Researcher: An arginine on one of the target's strands sits at the heart of this site. The target is a Rieske (2Fe-2S) protein from Candidatus Hydrogenedentes, and its partner is a 70-residue minibinder.

The target sequence is: MDFIRIAKTSEFEGVSMRSYRILGRHVGVFREPDGRFRAMEVGCRHQNADLTQARLRGDVATCPRHGWQYNMATGECLKGDGQRLRPYHCRVEGENILISALPVRSGETPETGPAKTPAE

The starting binder is: NLRREFIALLRSYGLDSPAFRRFLRRIERIFYRYDRRGGDYDTYNEFLDELEDLLYEAEEYVRRERRRQQ

Folding the sequences together gives this model.
Amino acid sequence: MDFIRIAKTSEFEGVSMRSYRILGRHVGVFREPDGRFRAMEVGCRHQNADLTQARLRGDVATCPRHGWQYNMATGECLKGDGQRLRPYHCRVEGENILISALPVRSGETPETGPAKTPAE
Amino acid sequence: NLRREFIALLRSYGLDSPAFRRFLRRIERIFYRYDRRGGDYDTYNEFLDELEDLLYEAEEYVRRERRRQQ
């Protein structure tokens, strides 16, 4: 699986989320309260509308086109065809945030950054 | 250009030349079918799903080839 160097960790100082276009999809990179990074689709599974521009009620985003709804913290589809927003693998190597080019395969656990602990 | 992005990802897998050409023809066929539909929004996610599934298949092919050579 190829990884994309998408951003530097310094770009998230004071910002908990940024979105990117990857192979036609809208992908969000999130900085968690504990300092880890994760990546997930933020495009509606119906027509790929950018959910980061949608109105939020708590964690629930409602797509403006046909009203499909998603939990943005978990990716769960709350209203629509049942397909979740898919996670991407996310690694941190030095100052660099890396994400997988494709969504995490079914049955795999998504990586969250930091990708690994240095040996000393 | 989306077509170029997908072809670049496929190329990064290091497939042998015949395998690369087979997967490339499939990518081009998917783009051809989508273009004939006029780029309809209702089919855009299906189009991307097909491309992604193809790339997962190519990754699996590479993994199997590496195991066979070990």

How does the binder meet that arginine?

Modeller: Nothing here is measured: the structures and all effects on binding are computed predictions. The arginine is target R25, met by N45, L48, D49 and E52 on the binder's third helix. Farther along that helix, Y56, E59 and E60 engage target R105. On the first helix, L2 and F6 rest against target L23, and L9 against target D2, A101 and L102. This design is our first baseline.

Researcher: Tell me whether F6→M with Y13→F affects binding.

Modeller: It seems to: predicted binding weakens. Methionine still lies against target L23, and binder position 13, also on the first helix, only grazes the target with either ring. Binder L9 loses target L102, while binder L55 picks it up. Losing the ring at position 6 may loosen the packing, but this round cannot separate the substitutions. Neither is kept.

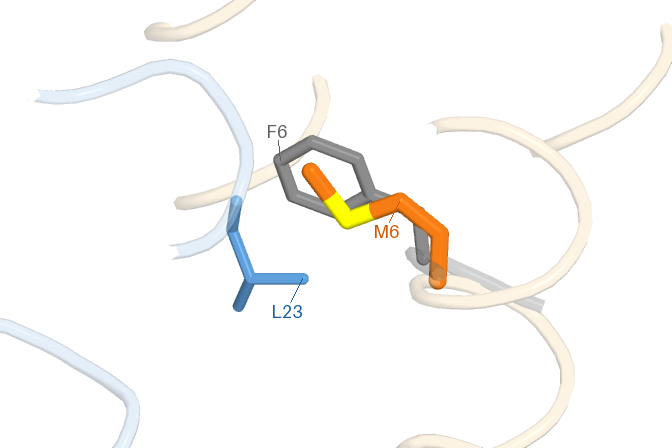
F6→M beside target L23, with the old side chain gray, the new one orange and the target blue. The close-ups each come from a single predicted structure, whose polar contacts are dashed; some don't hold up in repeat predictions, and the text doesn't count them.

Researcher: Does E60→Y sacrifice binding strength?

Modeller: No, predicted strength is preserved. Late in the third helix, the glutamate's salt bridge to target R105 disappears, and tyrosine finds no lasting partner. That bridge looks dispensable, perhaps because binder E59 also pairs with the arginine. The baseline stays.

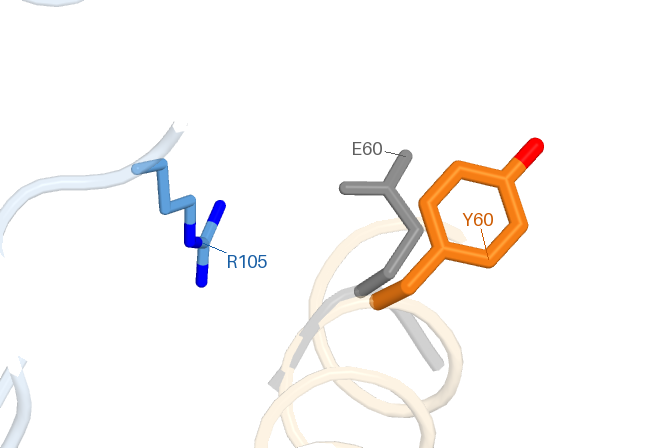
E60→Y, shown with target R105.

Researcher: Would E50→K with E59→R be expected to raise or lower binding?

Modeller: Neither; they would likely leave it unchanged. Binder position 50 has no stable contact before or after. Position 59 trades its salt bridge with target R105 for a brush against M1 and L102. Binder Y56 loses its backbone hydrogen bond to R105, while binder Y44 gains a bond to the backbone of target G24. The charge reversals seem tolerated, but are not kept.

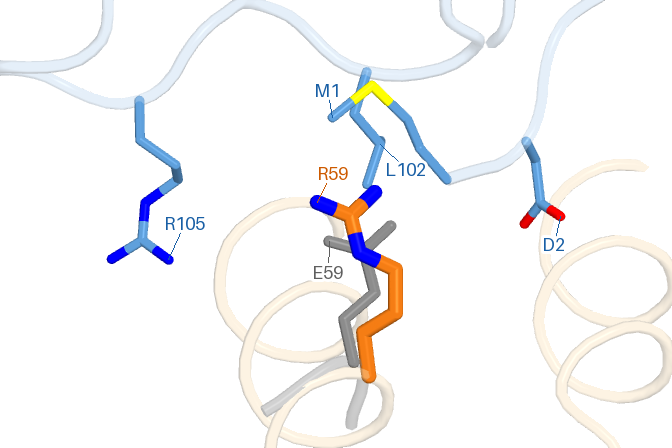
E59→R with target M1, D2, L102 and R105.

Researcher: Is E60→W a gain or a loss for binding?

Modeller: Seemingly neither; the prediction is a wash. Tryptophan only skims target R105, where glutamate forms a salt bridge, and binder E59 gains a hydrogen bond to the backbone of target M1. Another aromatic brings no advantage here, so E60 remains.

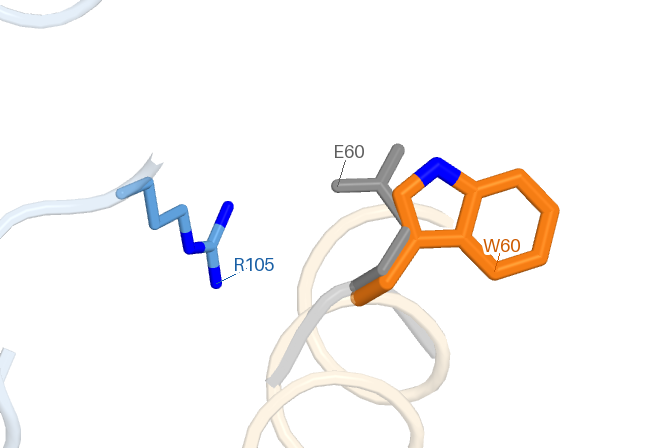
E60→W alongside target R105.

Researcher: Explain whether E52→T gains or loses affinity compared with the baseline.

Modeller: It gains predicted affinity. Glutamate, in the middle of the third helix, forms salt bridges with target R25 and R86 and lies against L102 and P103. The shorter threonine hydrogen-bonds to R25, and its binder neighbours adjust: D49 takes up the bridge to R86, L48 adds a backbone hydrogen bond to R25, and Y44 bonds to the backbone of target G24, although N45 lets go of R25. A compact polar residue may let the helix settle better around the arginine. T52 joins the baseline.

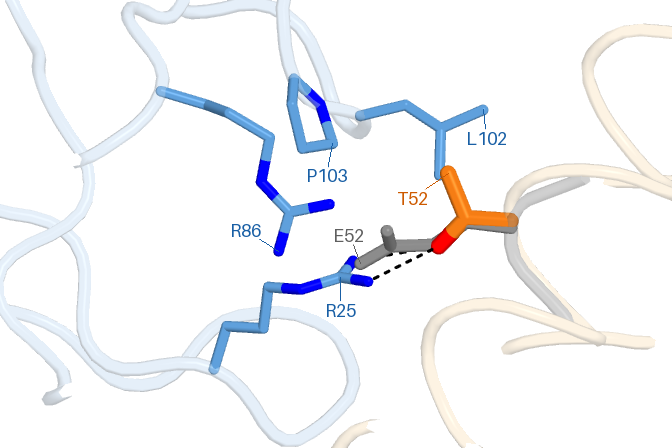
E52→T among target R25, R86, L102 and P103.

Researcher: Does E5→R weaken or strengthen the binder's grip?

Modeller: Neither, the modelled grip is essentially unchanged. This first-helix position only brushes target L23 with either charge, so there is probably little to gain or disrupt. E5 stays.

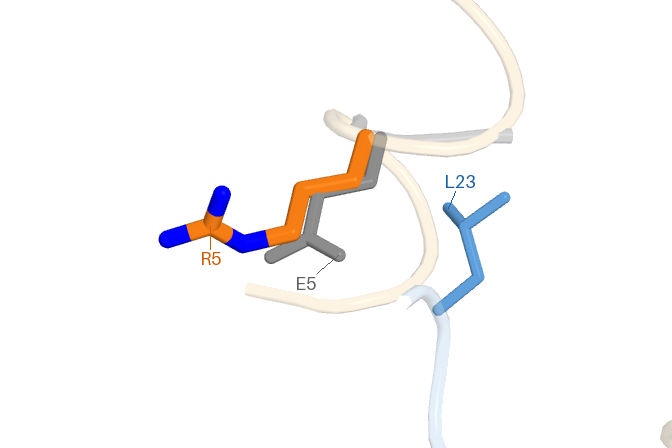
E5→R near target L23.

Researcher: Tell me whether L48→Y affects binding.

Modeller: It seems to: binding is predicted to weaken. Leucine nestles against target G24 and R25. Tyrosine reaches on to target R86 and P103 and hydrogen-bonds to Y88, but gives up G24 and the backbone bond to R25. Binder Y44 also loses target G24 and N48, bonding to the L23 backbone instead. Despite its new contacts, the ring may fit less well and shift its neighbours. L48 is retained.

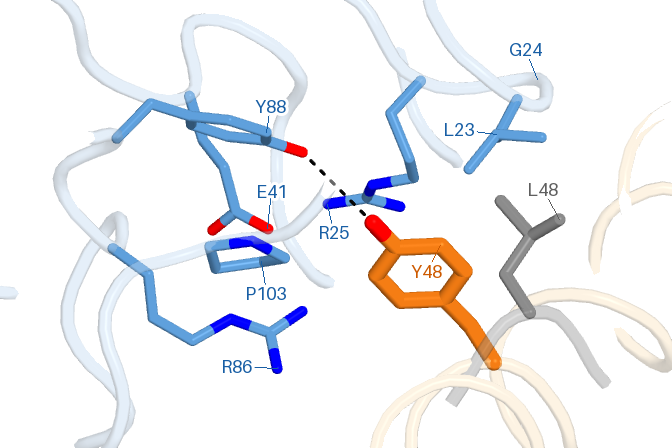
L48→Y with target residues including G24, R25, R86, Y88 and P103.

Researcher: Do S12→K and N45→W together sacrifice binding strength?

Modeller: No, computed strength holds. On the first helix, serine's hydrogen bond to target D2 becomes a glancing touch. Asparagine 45 bonds to the backbone of target C44, R45 and H46; tryptophan keeps the R45 bond and leans on R45 and N48. Binder Y41 gains contacts along that loop, while binder D42, Y44 and L48 give some up. The changes plausibly cancel, and the baseline stands.

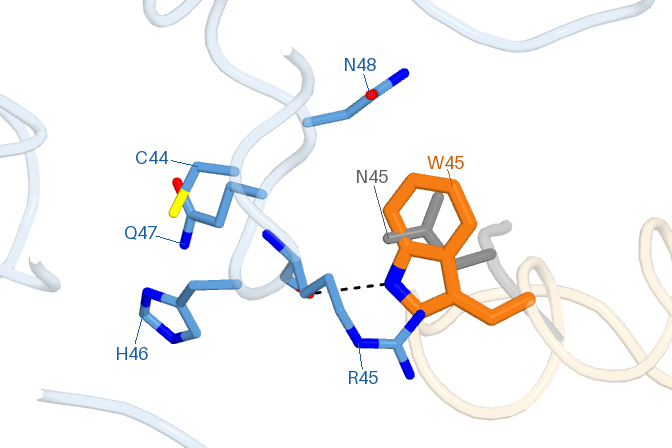
N45→W beside the target loop from C44 to N48.

Researcher: Would E5→D be expected to raise or lower binding?

Modeller: Neither, most likely. The shorter acid grazes target L23 just as glutamate does, again suggesting that this side chain contributes little in the current baseline. It is not adopted.

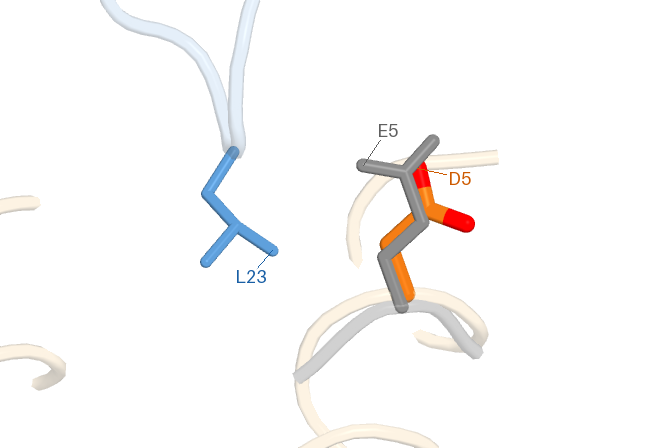
E5→D near target L23.

Researcher: Is L9→H with L48→M a gain or a loss?

Modeller: A loss, by the prediction. Binder L9 covers target D2, A101 and L102, whereas the more polar histidine lies against L23, and binder Y13 now meets D2. Methionine 48 still touches target G24 and R25, but without the backbone hydrogen bond. Either substitution could be responsible, and both leucines stay.

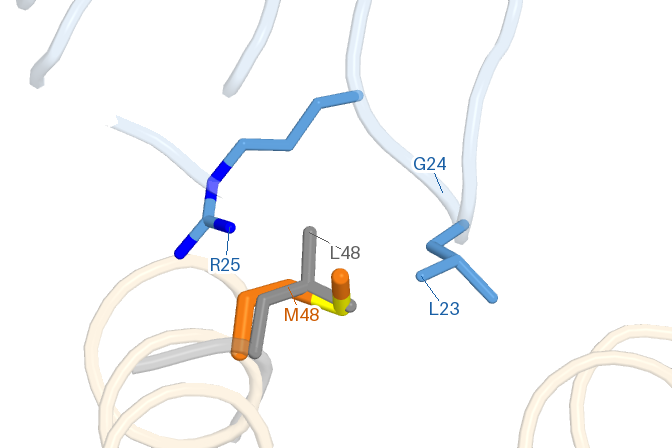
L48→M with target L23, G24 and R25.

Researcher: Explain whether F6→I with T52→Y gains or loses affinity.

Modeller: It loses predicted affinity. Isoleucine keeps position 6 against target L23. Tyrosine swaps threonine's hydrogen bond to target R25 for one to the L23 backbone and spreads over L23, R25, L102 and P103. Binder E5 and N45 gain hydrogen bonds, while binder L48 loses its backbone bond to R25. Bulk at 52 or the missing ring at 6 may outweigh the added contacts. Neither is carried forward.

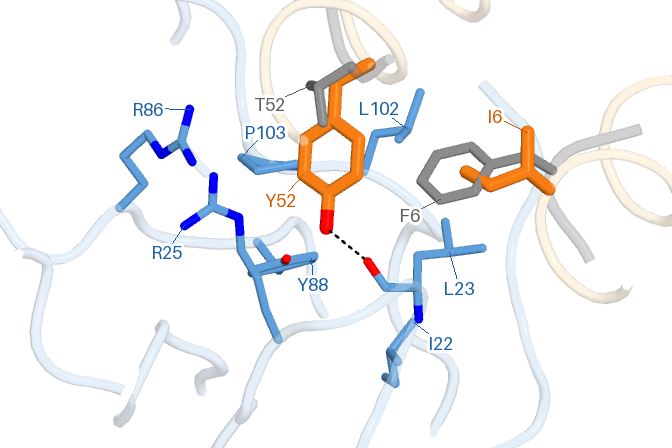
T52→Y and F6→I with target residues including L23, R25, L102 and P103.

Researcher: Does F6→I with T52→M weaken or strengthen the grip?

Modeller: It weakens the modelled grip by a large margin. Isoleucine again meets target L23, but methionine rests only on P103 and has no hydroxyl to offer R25. The hydrogen bonds from binder Y44 to target G24 and from binder L48 to R25 also go. Since the previous round shares F6→I, methionine appears a poorer fit at 52 than tyrosine in that setting. The baseline is unchanged.

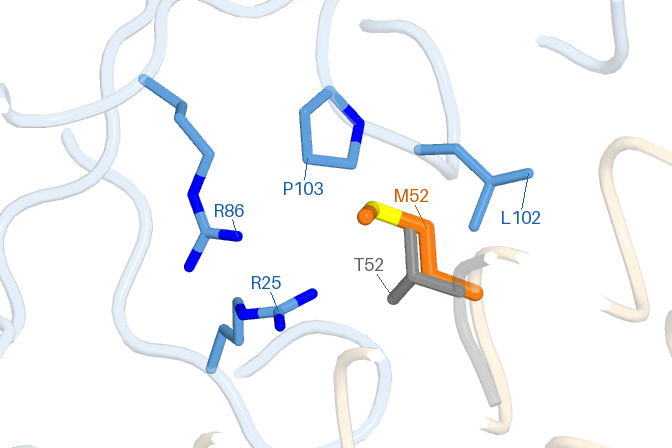
T52→M among target R25, R86, L102 and P103.

Researcher: Tell me whether F6→W with Y56→F affects binding.

Modeller: It seems to: predicted binding improves. Tryptophan keeps the contact with target L23, extends to L102 and hydrogen-bonds to the L23 backbone, which phenylalanine's ring cannot do. Binder E5 bonds to that backbone too. On the third helix, F56 lacks tyrosine's hydrogen bond to the backbone of target P103 but still lies against L102 and R105, while binder L55 leaves L102. The indole is a tempting explanation, though neither substitution is tested alone. Both join T52 in the baseline.

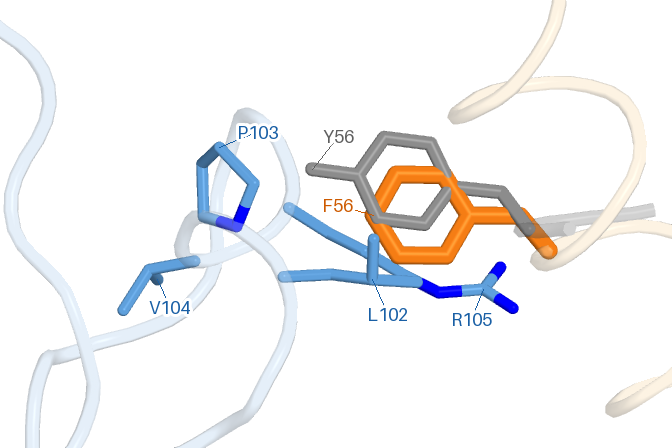
Y56→F beside target L102, P103, V104 and R105.

Researcher: Do E59→I and R63→N sacrifice binding strength?

Modeller: No, strength is expected to be preserved. Isoleucine drops the salt bridge to target R105 and just reaches L102, and binder F56 loses its backbone bond to R105. Asparagine makes no lasting contact, but removes a positive charge near that arginine. Lost attraction and relieved repulsion may balance. Neither is kept.

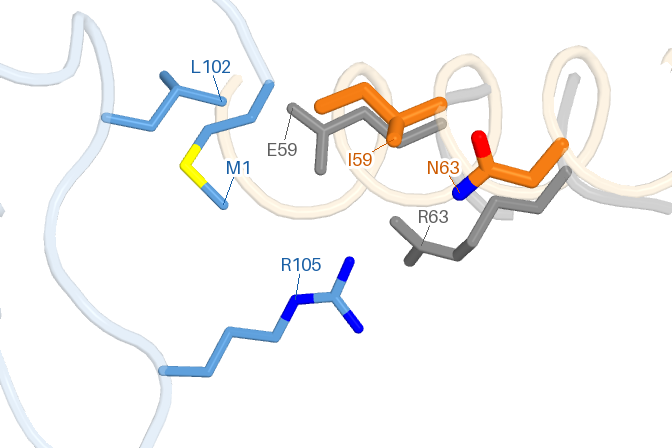
E59→I and R63→N with target M1, L102 and R105.

Researcher: Relative to the baseline, would L48→F raise or lower binding?

Modeller: Lower it, according to the prediction. The ring contacts target R25 and P103, giving up G24 and the backbone bond to R25. Hydrogen bonds vanish elsewhere too: binder W6 to target L23, binder D42 to target Q47, and binder T52 to R25. With no hydroxyl involved, this suggests that the ring's shape itself unsettles the interface. Leucine stays.

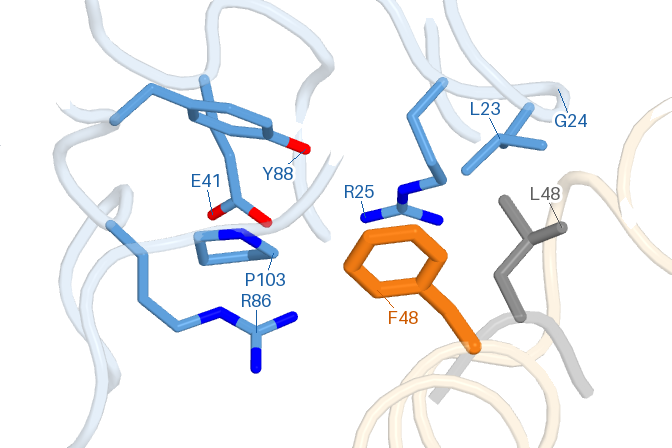
L48→F with target residues including G24, R25 and P103.

Researcher: Is W6→Y with L48→Y a gain or a loss?

Modeller: Seemingly a loss, as modelled. Y6 keeps the packing and hydrogen bond at target L23 but no longer reaches L102. Y48 this time retains leucine's contacts and adds a bond to the backbone of target G24. Binder D42 moves from target Q47 to R21 and N48, while binder E5 releases L23 and binder Y41 releases Q47. The contacts give no clear cause, although the result agrees with the earlier rings at 48. The baseline holds.

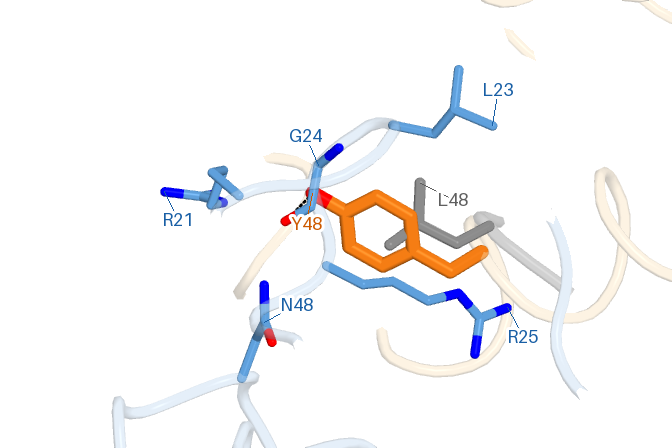
L48→Y with target R21, L23, G24, R25 and N48.

Researcher: Explain whether W6→F with D42→Y gains or loses affinity.

Modeller: It loses computed affinity. Phenylalanine still touches target L23, but forfeits tryptophan's hydrogen bond and its reach to L102. Early in the third helix, tyrosine abandons aspartate's bond to target Q47 and finds no replacement. Binder E5 and Y44 lose their bonds to the target backbone, and new packing by binder Y13 and L55 apparently does not compensate. This fits a useful role for W6, but D42 could matter too. Both are retained.

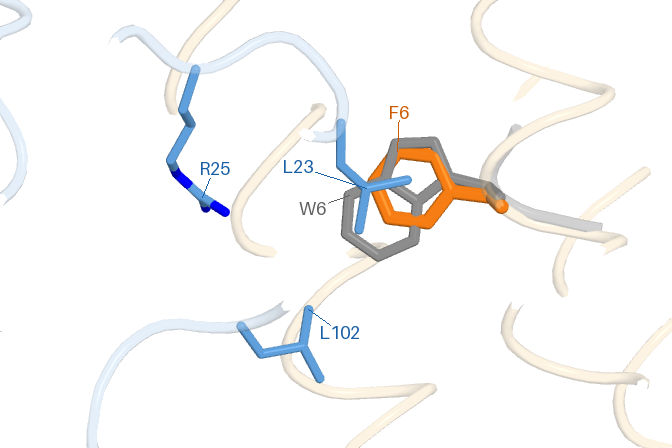
W6→F with target L23, R25 and L102.

Researcher: Does Y41→P with R63→A weaken or strengthen the grip?

Modeller: Neither, the predicted grip is about the same. Proline rests against target Q47 as tyrosine does. Alanine removes the like charge near target R105 without making a contact, hinting that this repulsion costs little. The pair is not adopted.

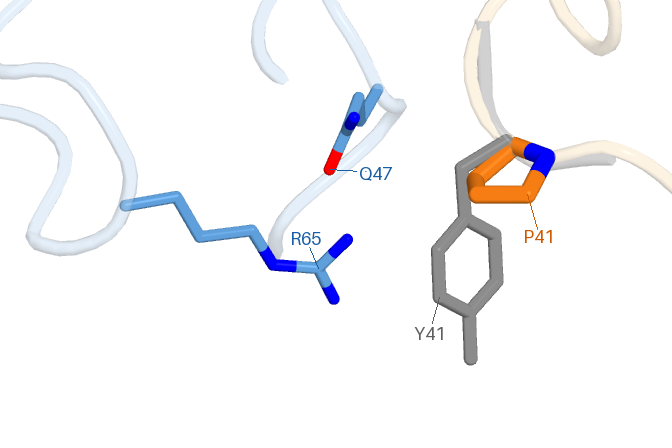
Y41→P with target Q47 and R65.

Researcher: Tell me whether Y41→P alone affects binding.

Modeller: It doesn't appear to in the prediction. The contact with target Q47 survives again. Proline often disrupts helices, but may be tolerated this early in the third helix. Comparison with the previous round suggests that R63→A is roughly neutral as well. The baseline keeps Y41.

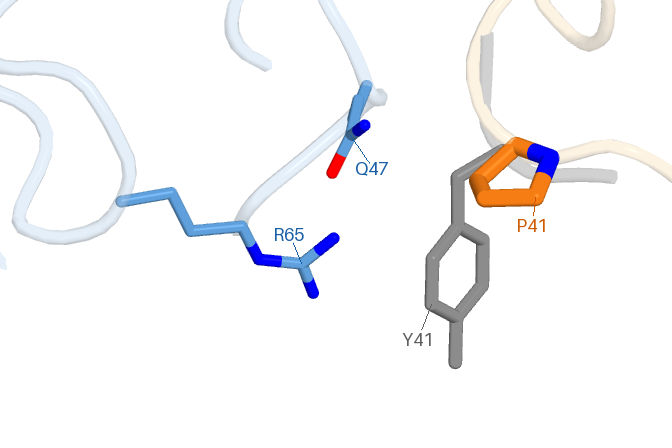
Y41→P beside target Q47 and R65.

Researcher: Which design comes out best overall?

Modeller: The one carrying F6→W, E52→T and Y56→F. It is predicted to bind better than the starting design, and its interface is modelled with confidence.

Its sequence is: NLRREWIALLRSYGLDSPAFRRFLRRIERIFYRYDRRGGDYDTYNEFLDELTDLLFEAEEYVRRERRRQQ

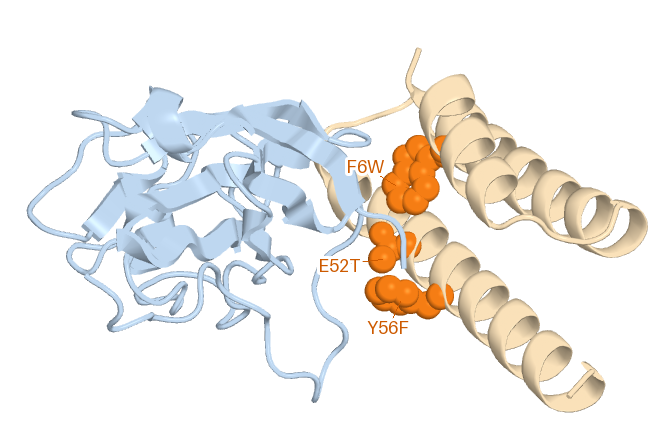
The whole final complex, with the target pale blue, the binder pale orange and the side chains from F6→W, E52→T and Y56→F as orange spheres.

Researcher: What does this target want from a binder?

Modeller: The predictions favor a close fit around target R25: leucine at binder position 48, a small hydrogen-bonding threonine at 52, and between them D49, never varied, pairing with target R25, R45 and R86. They disfavor rings at 48, even when these add contacts. Variants with tyrosine or methionine at 52 also fare worse, though both carry F6→I.

Over target L23 and L102, they favor tryptophan at binder position 6 together with phenylalanine at 56, combining broad nonpolar packing with a hydrogen bond to the target backbone. Smaller residues at 6, histidine in place of L9 and tyrosine in place of D42 are best treated with caution, although that evidence comes from paired substitutions.

Binder positions 5, 41, 59, 60 and 63 tolerate the changes tried, and the salt bridges to target R105 seem individually expendable. The predictions favor preserving the fit at the centre over adding bulk there or adjusting charge at the rim.